# Editing a nanobody against a Planosporangium anti-sigma factor antagonist

The surface this nanobody covers is a stretch of β-sheet and adjoining loops on an anti-sigma factor antagonist from Planosporangium. Exposed valines and an isoleucine make one part hydrophobic, while the rest offers threonine, serine, glutamine and aspartate side chains.

Target sequence: MQVVVVPTGADSVQLAVIGEVDCITSPRLKARLWWALAEFDPRELVVDLSGVSFLDSTGRGALLYGWRIAQRHNCQLTVADPQPRVLAMLRIAGVAAHLGLDAAHS

Starting nanobody: QVQLQESGGGLVQAGGSLRLSCAASGSISRIYLAGWYRQAPGKQREFVAISYEGKTIYAGSVKGRFTISRDNAKNTVYLQMNSLEPEDTAVYYCNVLPRSGKYWGQGTQVTVSA

Folding the sequences together gives this model.
């Protein structure tokens, strides 16, 4: 799994995730989310999942962890472009709504 | 609004080469990140390559055979595909991240015959 951090403006960052997010790789995703927030102090952080082929419950937990950290830093964390199977995983327990995927109401 | 058009796909024999192009048009000032993805019938979308700020990342299955590049003056992204294999058969999609909102092309078919 690789993570690419791209500042896209004065207050915005895109974090592109490539590969599989599971119990082995999710600690690195958490660390990269924390680092991006600390390094750039953005108001918006988009986690781009277009390169993610698999994401399980530990990956869902890592994204929710990052969302909670972002909230404490006055940063809106959202997720973009999950494949259908990944989106279905993120919808479990209403997590997708926190991540901006279901218009924040599902 | 940004529109993407892929071209350069087609039928090629194994061991052959193709060069895909992805031309961005519309209201676009800069491309921060560009990528190529592919989807074969009955399979999930697979990451192929991304380019961002002078760096590149490739999927293990294409590393050494494929090269992503771009021409910022033309707002065009390329994928040079060498040593093609039947397993590379898929619809190839490009995407770009300008300032905000990620945009996807409609896809171009690549078919590699034995």
């Amino acid at each position: 799994m690789q993570v690419v951090v791209v500042p896209t403006g004065a207050d915005s960052v895109q974090l592109a995730v490539i590969g599989e997010v599971d119990c082995i790789t999710s600690p690195r995703l958490k660390a990269r989310l924390w680092w991006a927030l600390a390094e750039f102090d953005p108001r918006e952080l988009v986690v781009d999942l277009s390169g993610v082929s698999f994401l399980d419950s530990t990956g869902r937990g890592a994204l929710l962890y990052g969302w909670r950290i972002a909230q404490r830093h006055n940063c809106q964390l959202t997720v973009a472009d999950p494949q259908p199977r990944v989106l279905a995983m993120l919808r479990i327990a209403g997590v997708a709504a926190h991540l901006g995927l279901d218009a924040a109401h599902s | 609004q940004v529109q993407l058009q892929e071209s350069g796909g087609g039928l090629v024999q194994a061991g052959g080469s193709l060069r895909l192009s992805c031309a961005a048009s519309g209201s676009i000032s800069r491309i921060y990140l560009a990528g190529w993805y592919r989807q074969a019938p009955g399979k999930q979308r697979e990451f192929v390559a991304i380019s961002y700020e002078g760096k590149t990342i490739y999927a293990g299955s294409v590393k050494g055979r494929f090269t992503i590049s771009r021409d910022n003056a033309k707002n065009t992204v390329y994928l040079q595909m060498n040593s093609l294999e039947p397993e590379d058969t898929a619809v190839y999609y490009c995407n770009v991240l300008p300032r905000s909102g990620k945009y996807w092309g409609q896809g171009t078919q690549v078919t590699v015959s034995a």

Numbering is sequential along each chain, with no antibody scheme, and residues belong to the binder unless marked as the target's. At the start, Phe47 and the CDR2 residues Ile50, Tyr52 and Ile57 cover the hydrophobic patch of target Val4, Val6 and Ile18. Tyr32 and Leu97 meet target Thr8, while Tyr37, Arg45, Lys102 and Trp104 engage the polar region around target Asp48, Ser50 and Asp81.

All structures and effects on binding here are computed, so they are plausible estimates rather than measurements. Each candidate is built on and compared with the best design so far, called the template.

## Arg99→Asn

Arg99, in CDR3, only grazes target Thr8. Introducing Arg99→Asn is predicted to lower binding sharply, and the starting design remains the template. The candidate cannot be placed on the target with confidence, and so slight an original contact does not explain the loss.

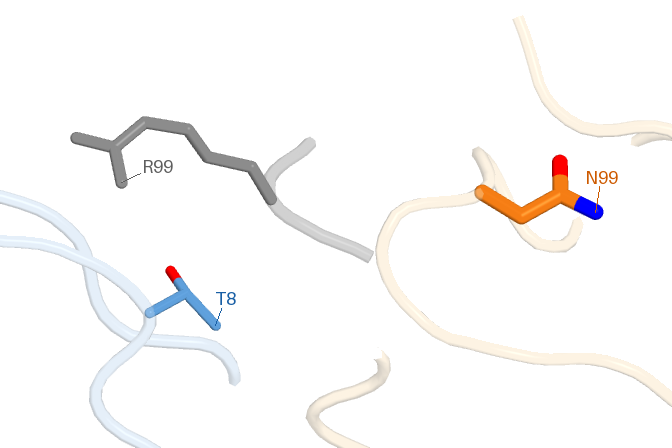
Arg99→Asn overlaid on the template's pose near target Thr8, with the old side chain gray, the new one orange and the target blue. Dashes in these pictures mark polar contacts in a single prediction; some don't hold up in repeat predictions, and the text doesn't count them.

## Tyr52→Trp

Tyr52, in CDR2, lies against target Val4 and Val6. Tyr52→Trp is strongly favorable for predicted binding, and this candidate becomes the template. Tryptophan rests on the same valines, so the gain probably comes from its larger ring covering them more fully.

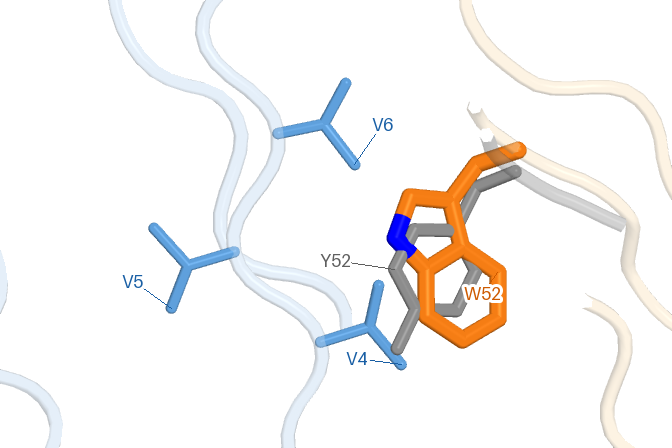
Tyr52→Trp beside target Val4, Val5 and Val6.

## Lys102→Trp

Lys102, in CDR3, forms a salt bridge with target Asp48 and a hydrogen bond to target Ser50. With Lys102→Trp, binding is expected to be severely compromised, so lysine stays. No reliable bound arrangement emerges. A bulky, neutral indole cannot replace the charge pairing and probably fits poorly in this acidic, polar region.

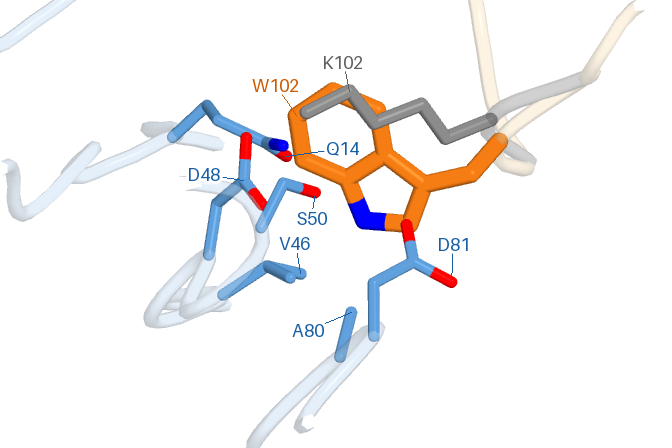
Lys102→Trp overlaid on the template's pose, with target residues including Asp48, Ser50 and Asp81.

## Tyr32→Arg/Pro98→Arg/Arg99→Asn

Tyr32, in CDR1, leans on target Thr8 and hydrogen-bonds to its backbone. In CDR3, Pro98 has no steady partner and Arg99 brushes the same threonine. Incorporating all three edits boosts predicted affinity, and they are carried forward.

Arg32 now hydrogen-bonds to the backbone of target Pro7, Arg98 makes no lasting contact, and Asn99 skims target Thr8 and Gly9. Elsewhere, Gln44 reaches target Gln83 and Leu97 reaches target Val6. No single edit can take the credit. Arg99→Asn is harmful alone in the starting design, so its effect may depend on its surroundings or be outweighed here.

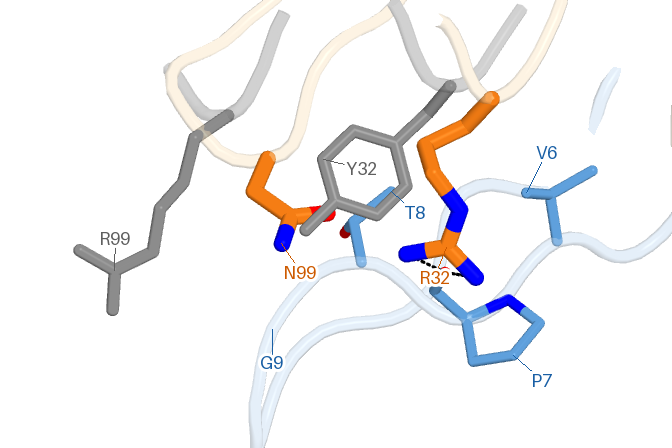
Tyr32→Arg/Arg99→Asn with target Val6, Pro7, Thr8 and Gly9.

## Glu53→Asp

Glu53, in CDR2, makes glancing contact with target Pro7. With Glu53→Asp, the nanobody is modelled to bind much like the template, which is kept. The shorter side chain has no steady contact, Arg32 loses its hydrogen bond to target Pro7, and Arg45 no longer packs against target Ser50. These particular contacts appear to contribute little.

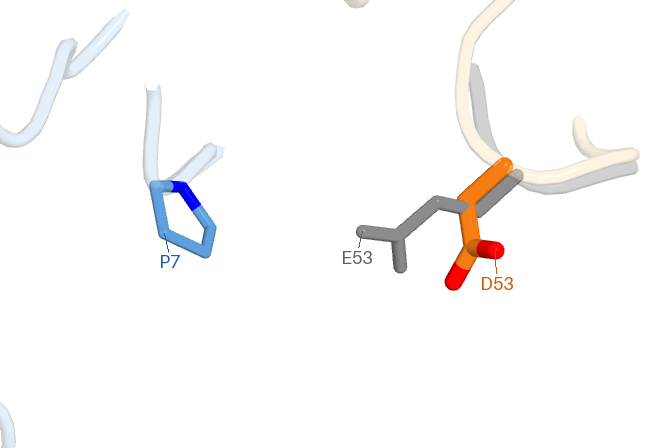
Glu53→Asp near target Pro7.

## Ile57→Val

Ile57, in CDR2, spans target Gln2 and Ile18. Introducing Ile57→Val is predicted to lower binding, and the edit is dropped. Valine still meets target Gln2 but, being a carbon shorter, misses target Ile18, probably leaving that end of the hydrophobic patch less well covered.

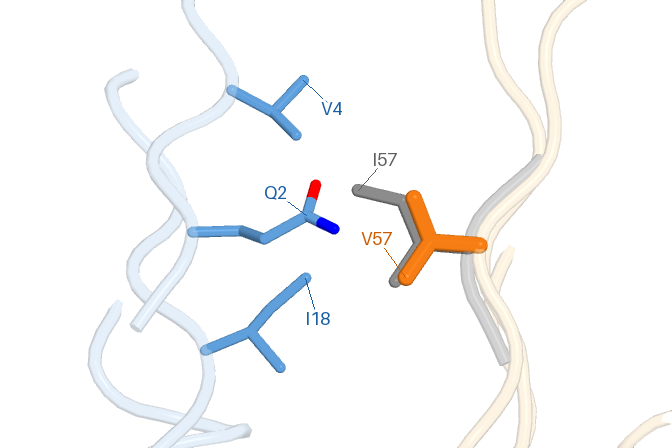
Ile57→Val with target Gln2, Val4 and Ile18.

## Ile57→Asn

The same isoleucine, resting on target Gln2 and Ile18, now becomes polar. Ile57→Asn is unfavorable for computed binding, so the template stands. Asparagine hydrogen-bonds to target Gln2 but gives up target Ile18, and Trp52 slips off target Val6. The new bond apparently does not repay the lost hydrophobic packing.

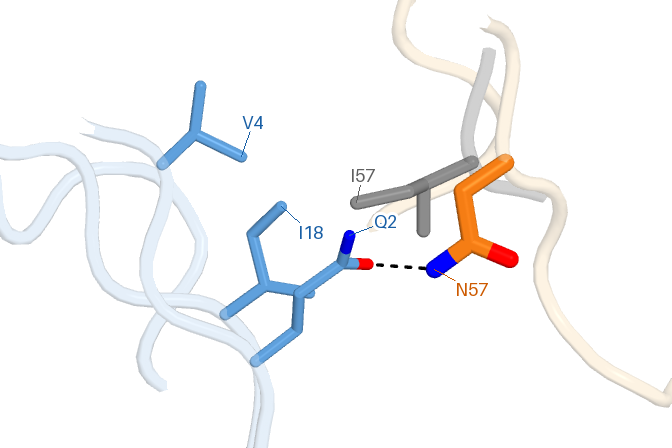
Ile57→Asn with target Gln2, Val4 and Ile18.

## Asn95→Asp

Asn95, at the base of CDR3, is just within reach of target Ser50. If Asn95→Asp is made, predicted binding suffers greatly, so asparagine is retained. The candidate has no well-defined position on the target. Since the side chain's shape hardly changes, charge is the likely cause: a carboxylate may be costly to bury near a surface carrying target Asp48 and Asp81.

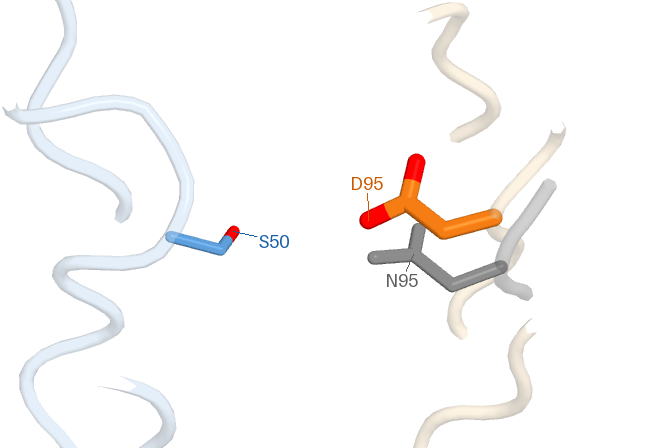
Asn95→Asp near target Ser50.

## Leu97→Thr

Leu97, in CDR3, sits against target Val6, Thr8 and Gln14. Incorporating Leu97→Thr is expected to boost affinity, and the edit joins the template. Threonine lets go of target Val6, keeps the other partners and adds a hydrogen bond to target Gln14. Arg32 meanwhile trades its bond to target Pro7 for packing against target Thr8. A small hydroxyl-bearing side chain seems better matched to this polar spot than leucine.

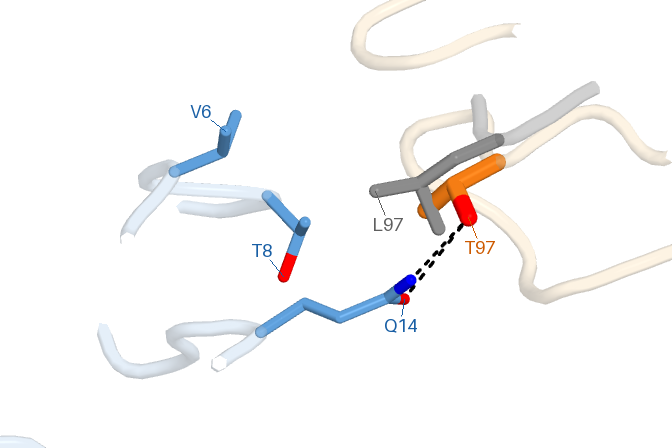
Leu97→Thr with target Val6, Thr8 and Gln14.

## Arg98→Val

Arg98, in CDR3, now brushes target Thr8. With Arg98→Val, the nanobody is predicted to bind more tightly, and valine is carried forward. Its contact with target Thr8 is equally marginal, so the interface offers no direct explanation. A β-branched residue may help steady the loop.

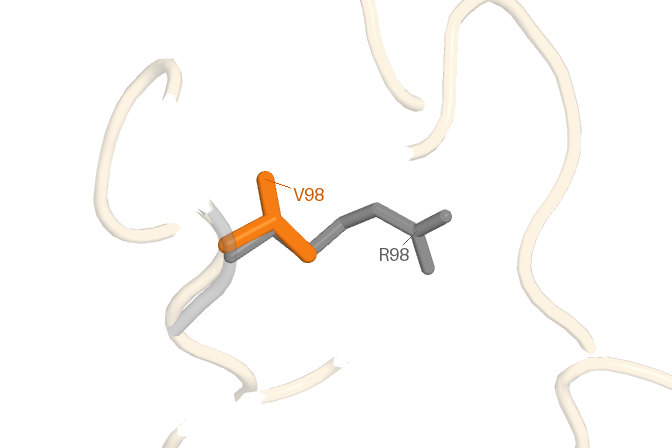
Arg98→Val, with no target residue close enough to be drawn.

## Leu33→Asn/Glu53→Leu/Asn99→Val

In this template, Leu33 of CDR1 and Glu53 both lie against target Val6, while Asn99 skims target Thr8 and Gly9. Introducing the three edits lowers predicted binding drastically, and none is kept. The modelled complex is too uncertain to read contacts from. Putting polar Asn33 beside a target valine is a plausible cause, but the edits cannot be separated.

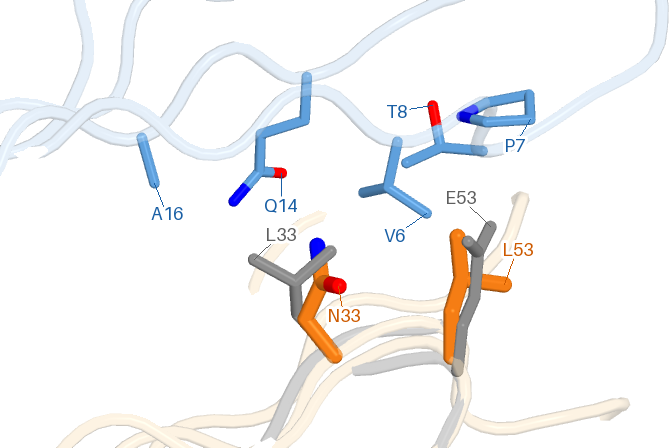
Leu33→Asn/Glu53→Leu overlaid on the template's pose, with target residues including Val6, Pro7 and Gln14.

## Leu33→Ile

Here Leu33, resting on target Val6, changes alone. Leu33→Ile is about neutral for predicted binding, and the template keeps leucine. Isoleucine holds on to target Val6, and both it and Lys102 gain contact with target Gln14. Either hydrophobic isomer seems to serve, and the added contacts bring no evident benefit.

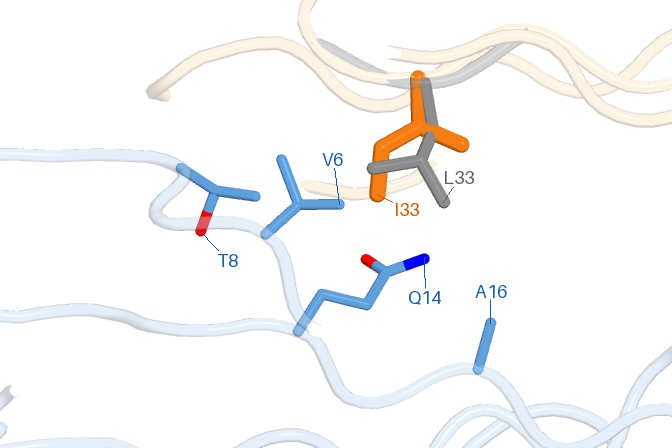
Leu33→Ile with target Val6, Thr8, Gln14 and Ala16.

## Ile57→Leu

Ile57 still bridges target Gln2 and Ile18. With Ile57→Leu, binding is expected to be essentially untouched, and isoleucine stays. Like valine and asparagine, leucine loses target Ile18, but this time Ile50 picks it up. That suggests coverage of the patch matters more than which side chain supplies it, although the template has also changed since those candidates.

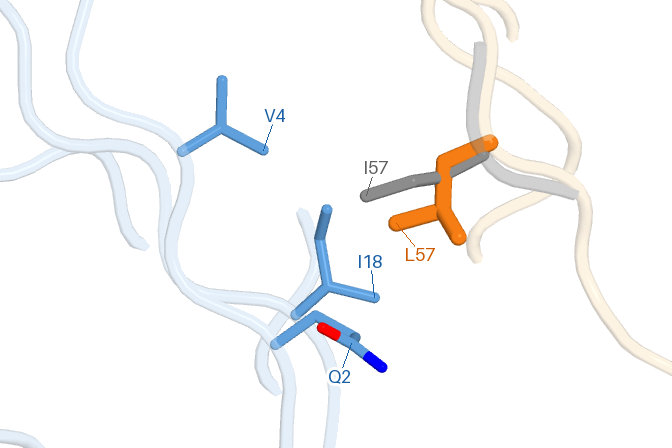
Ile57→Leu with target Gln2, Val4 and Ile18.

## Val98→Ile

Val98 makes only passing contact with target Thr8. Incorporating Val98→Ile does not appreciably alter computed affinity, so valine remains. Isoleucine finds no steady partner on the target, which fits the idea that this position acts through the loop and accepts either β-branched residue.

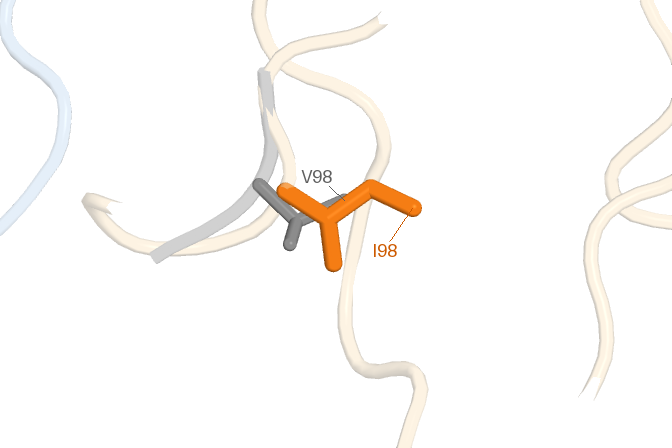
Val98→Ile, with no target residue near enough to show.

## Arg32→Leu/Leu33→Ala/Ile50→Met

Arg32 lies against target Thr8 and Leu33 against target Val6, while Ile50 only grazes target Ala16 and Ile18. With these three edits, the nanobody is modelled to bind far more loosely, and the template is unchanged.

Leu32 and Ala33 keep their predecessors' partners, and Met50 settles onto target Val4 and Ala16, but Thr97 loses target Thr8. That loss, or thinner coverage by alanine, may contribute, though the contacts neither account well for so large a drop nor single out an edit.

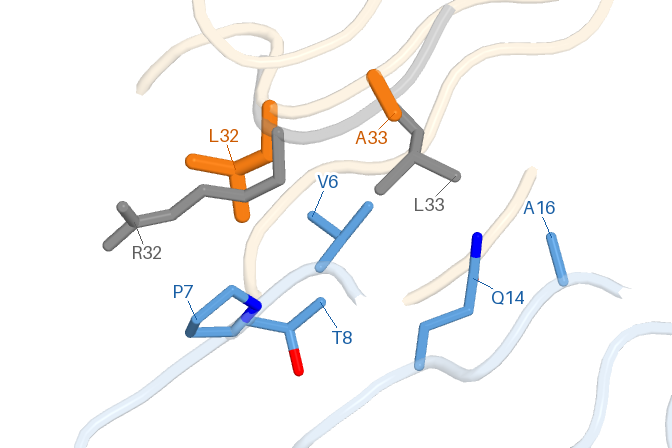
Arg32→Leu/Leu33→Ala with target residues including Val6, Thr8 and Gln14.

## Arg32→Pro

Arg32, against target Thr8, is now edited alone. Arg32→Pro is strongly unfavorable for predicted binding and is not adopted. No convincing complex is found. Proline restricts the backbone and removes its amide hydrogen, so it may distort CDR1 where both tyrosine and arginine fit.

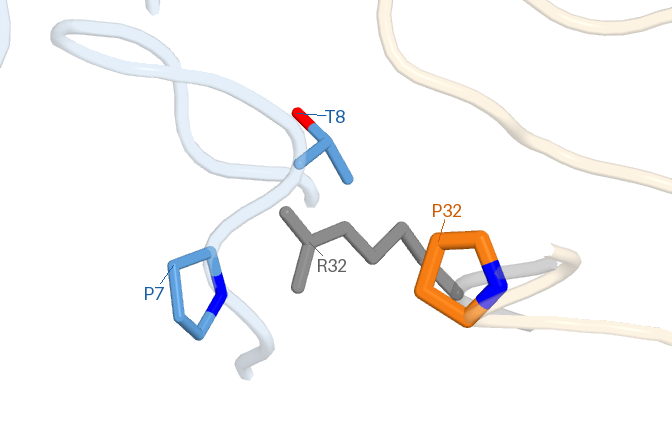
Arg32→Pro overlaid on the template's pose near target Pro7 and Thr8.

## The final design: Tyr32→Arg/Tyr52→Trp/Leu97→Thr/Pro98→Val/Arg99→Asn

The best design overall is the template established by Arg98→Val. It is predicted to bind far better than the starting nanobody, and its interface is modelled with confidence.

Final sequence: QVQLQESGGGLVQAGGSLRLSCAASGSISRIRLAGWYRQAPGKQREFVAISWEGKTIYAGSVKGRFTISRDNAKNTVYLQMNSLEPEDTAVYYCNVTVNSGKYWGQGTQVTVSA

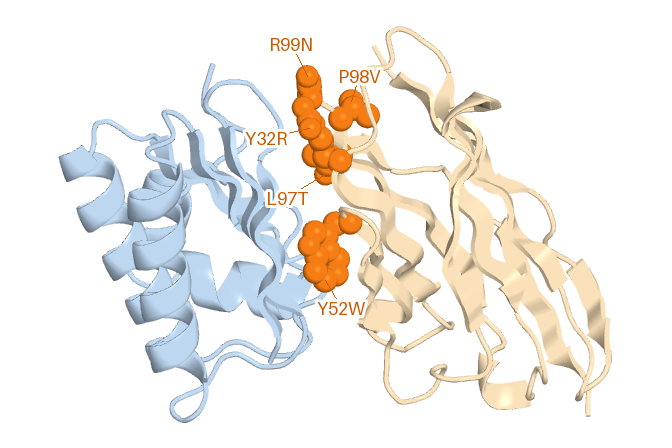
The whole final complex, with the target pale blue, the binder pale orange and side chains that differ from the start as orange spheres.

## What this target wants from a binder

The predictions favor thorough hydrophobic coverage of the exposed sheet. That means a large aromatic, Trp52, over target Val4 and Val6, leucine or isoleucine at binder positions 33 and 57, and target Ile18 covered by Phe47 with help from Ile57 or Ile50.

Around the polar region they favor complementary charge and hydrogen bonds. In the final design, Lys102 pairs with target Asp48 and Asp81, and the small Thr97 bonds to target Gln14. The framework residues Tyr37, Gln44, Arg45 and Trp104 meet the loops bearing target Ser50, Asp81 and Gln83, though no edit tests them. At binder position 98, valine or isoleucine is preferred to arginine despite minimal contact.

The predictions argue against replacing Lys102 with a bulky neutral ring, making Asn95 acidic, putting proline at binder position 32, or making Ile57 smaller or polar. Lightly touching positions also deserve care, since single edits at binder positions 95 and 99 carry large predicted costs.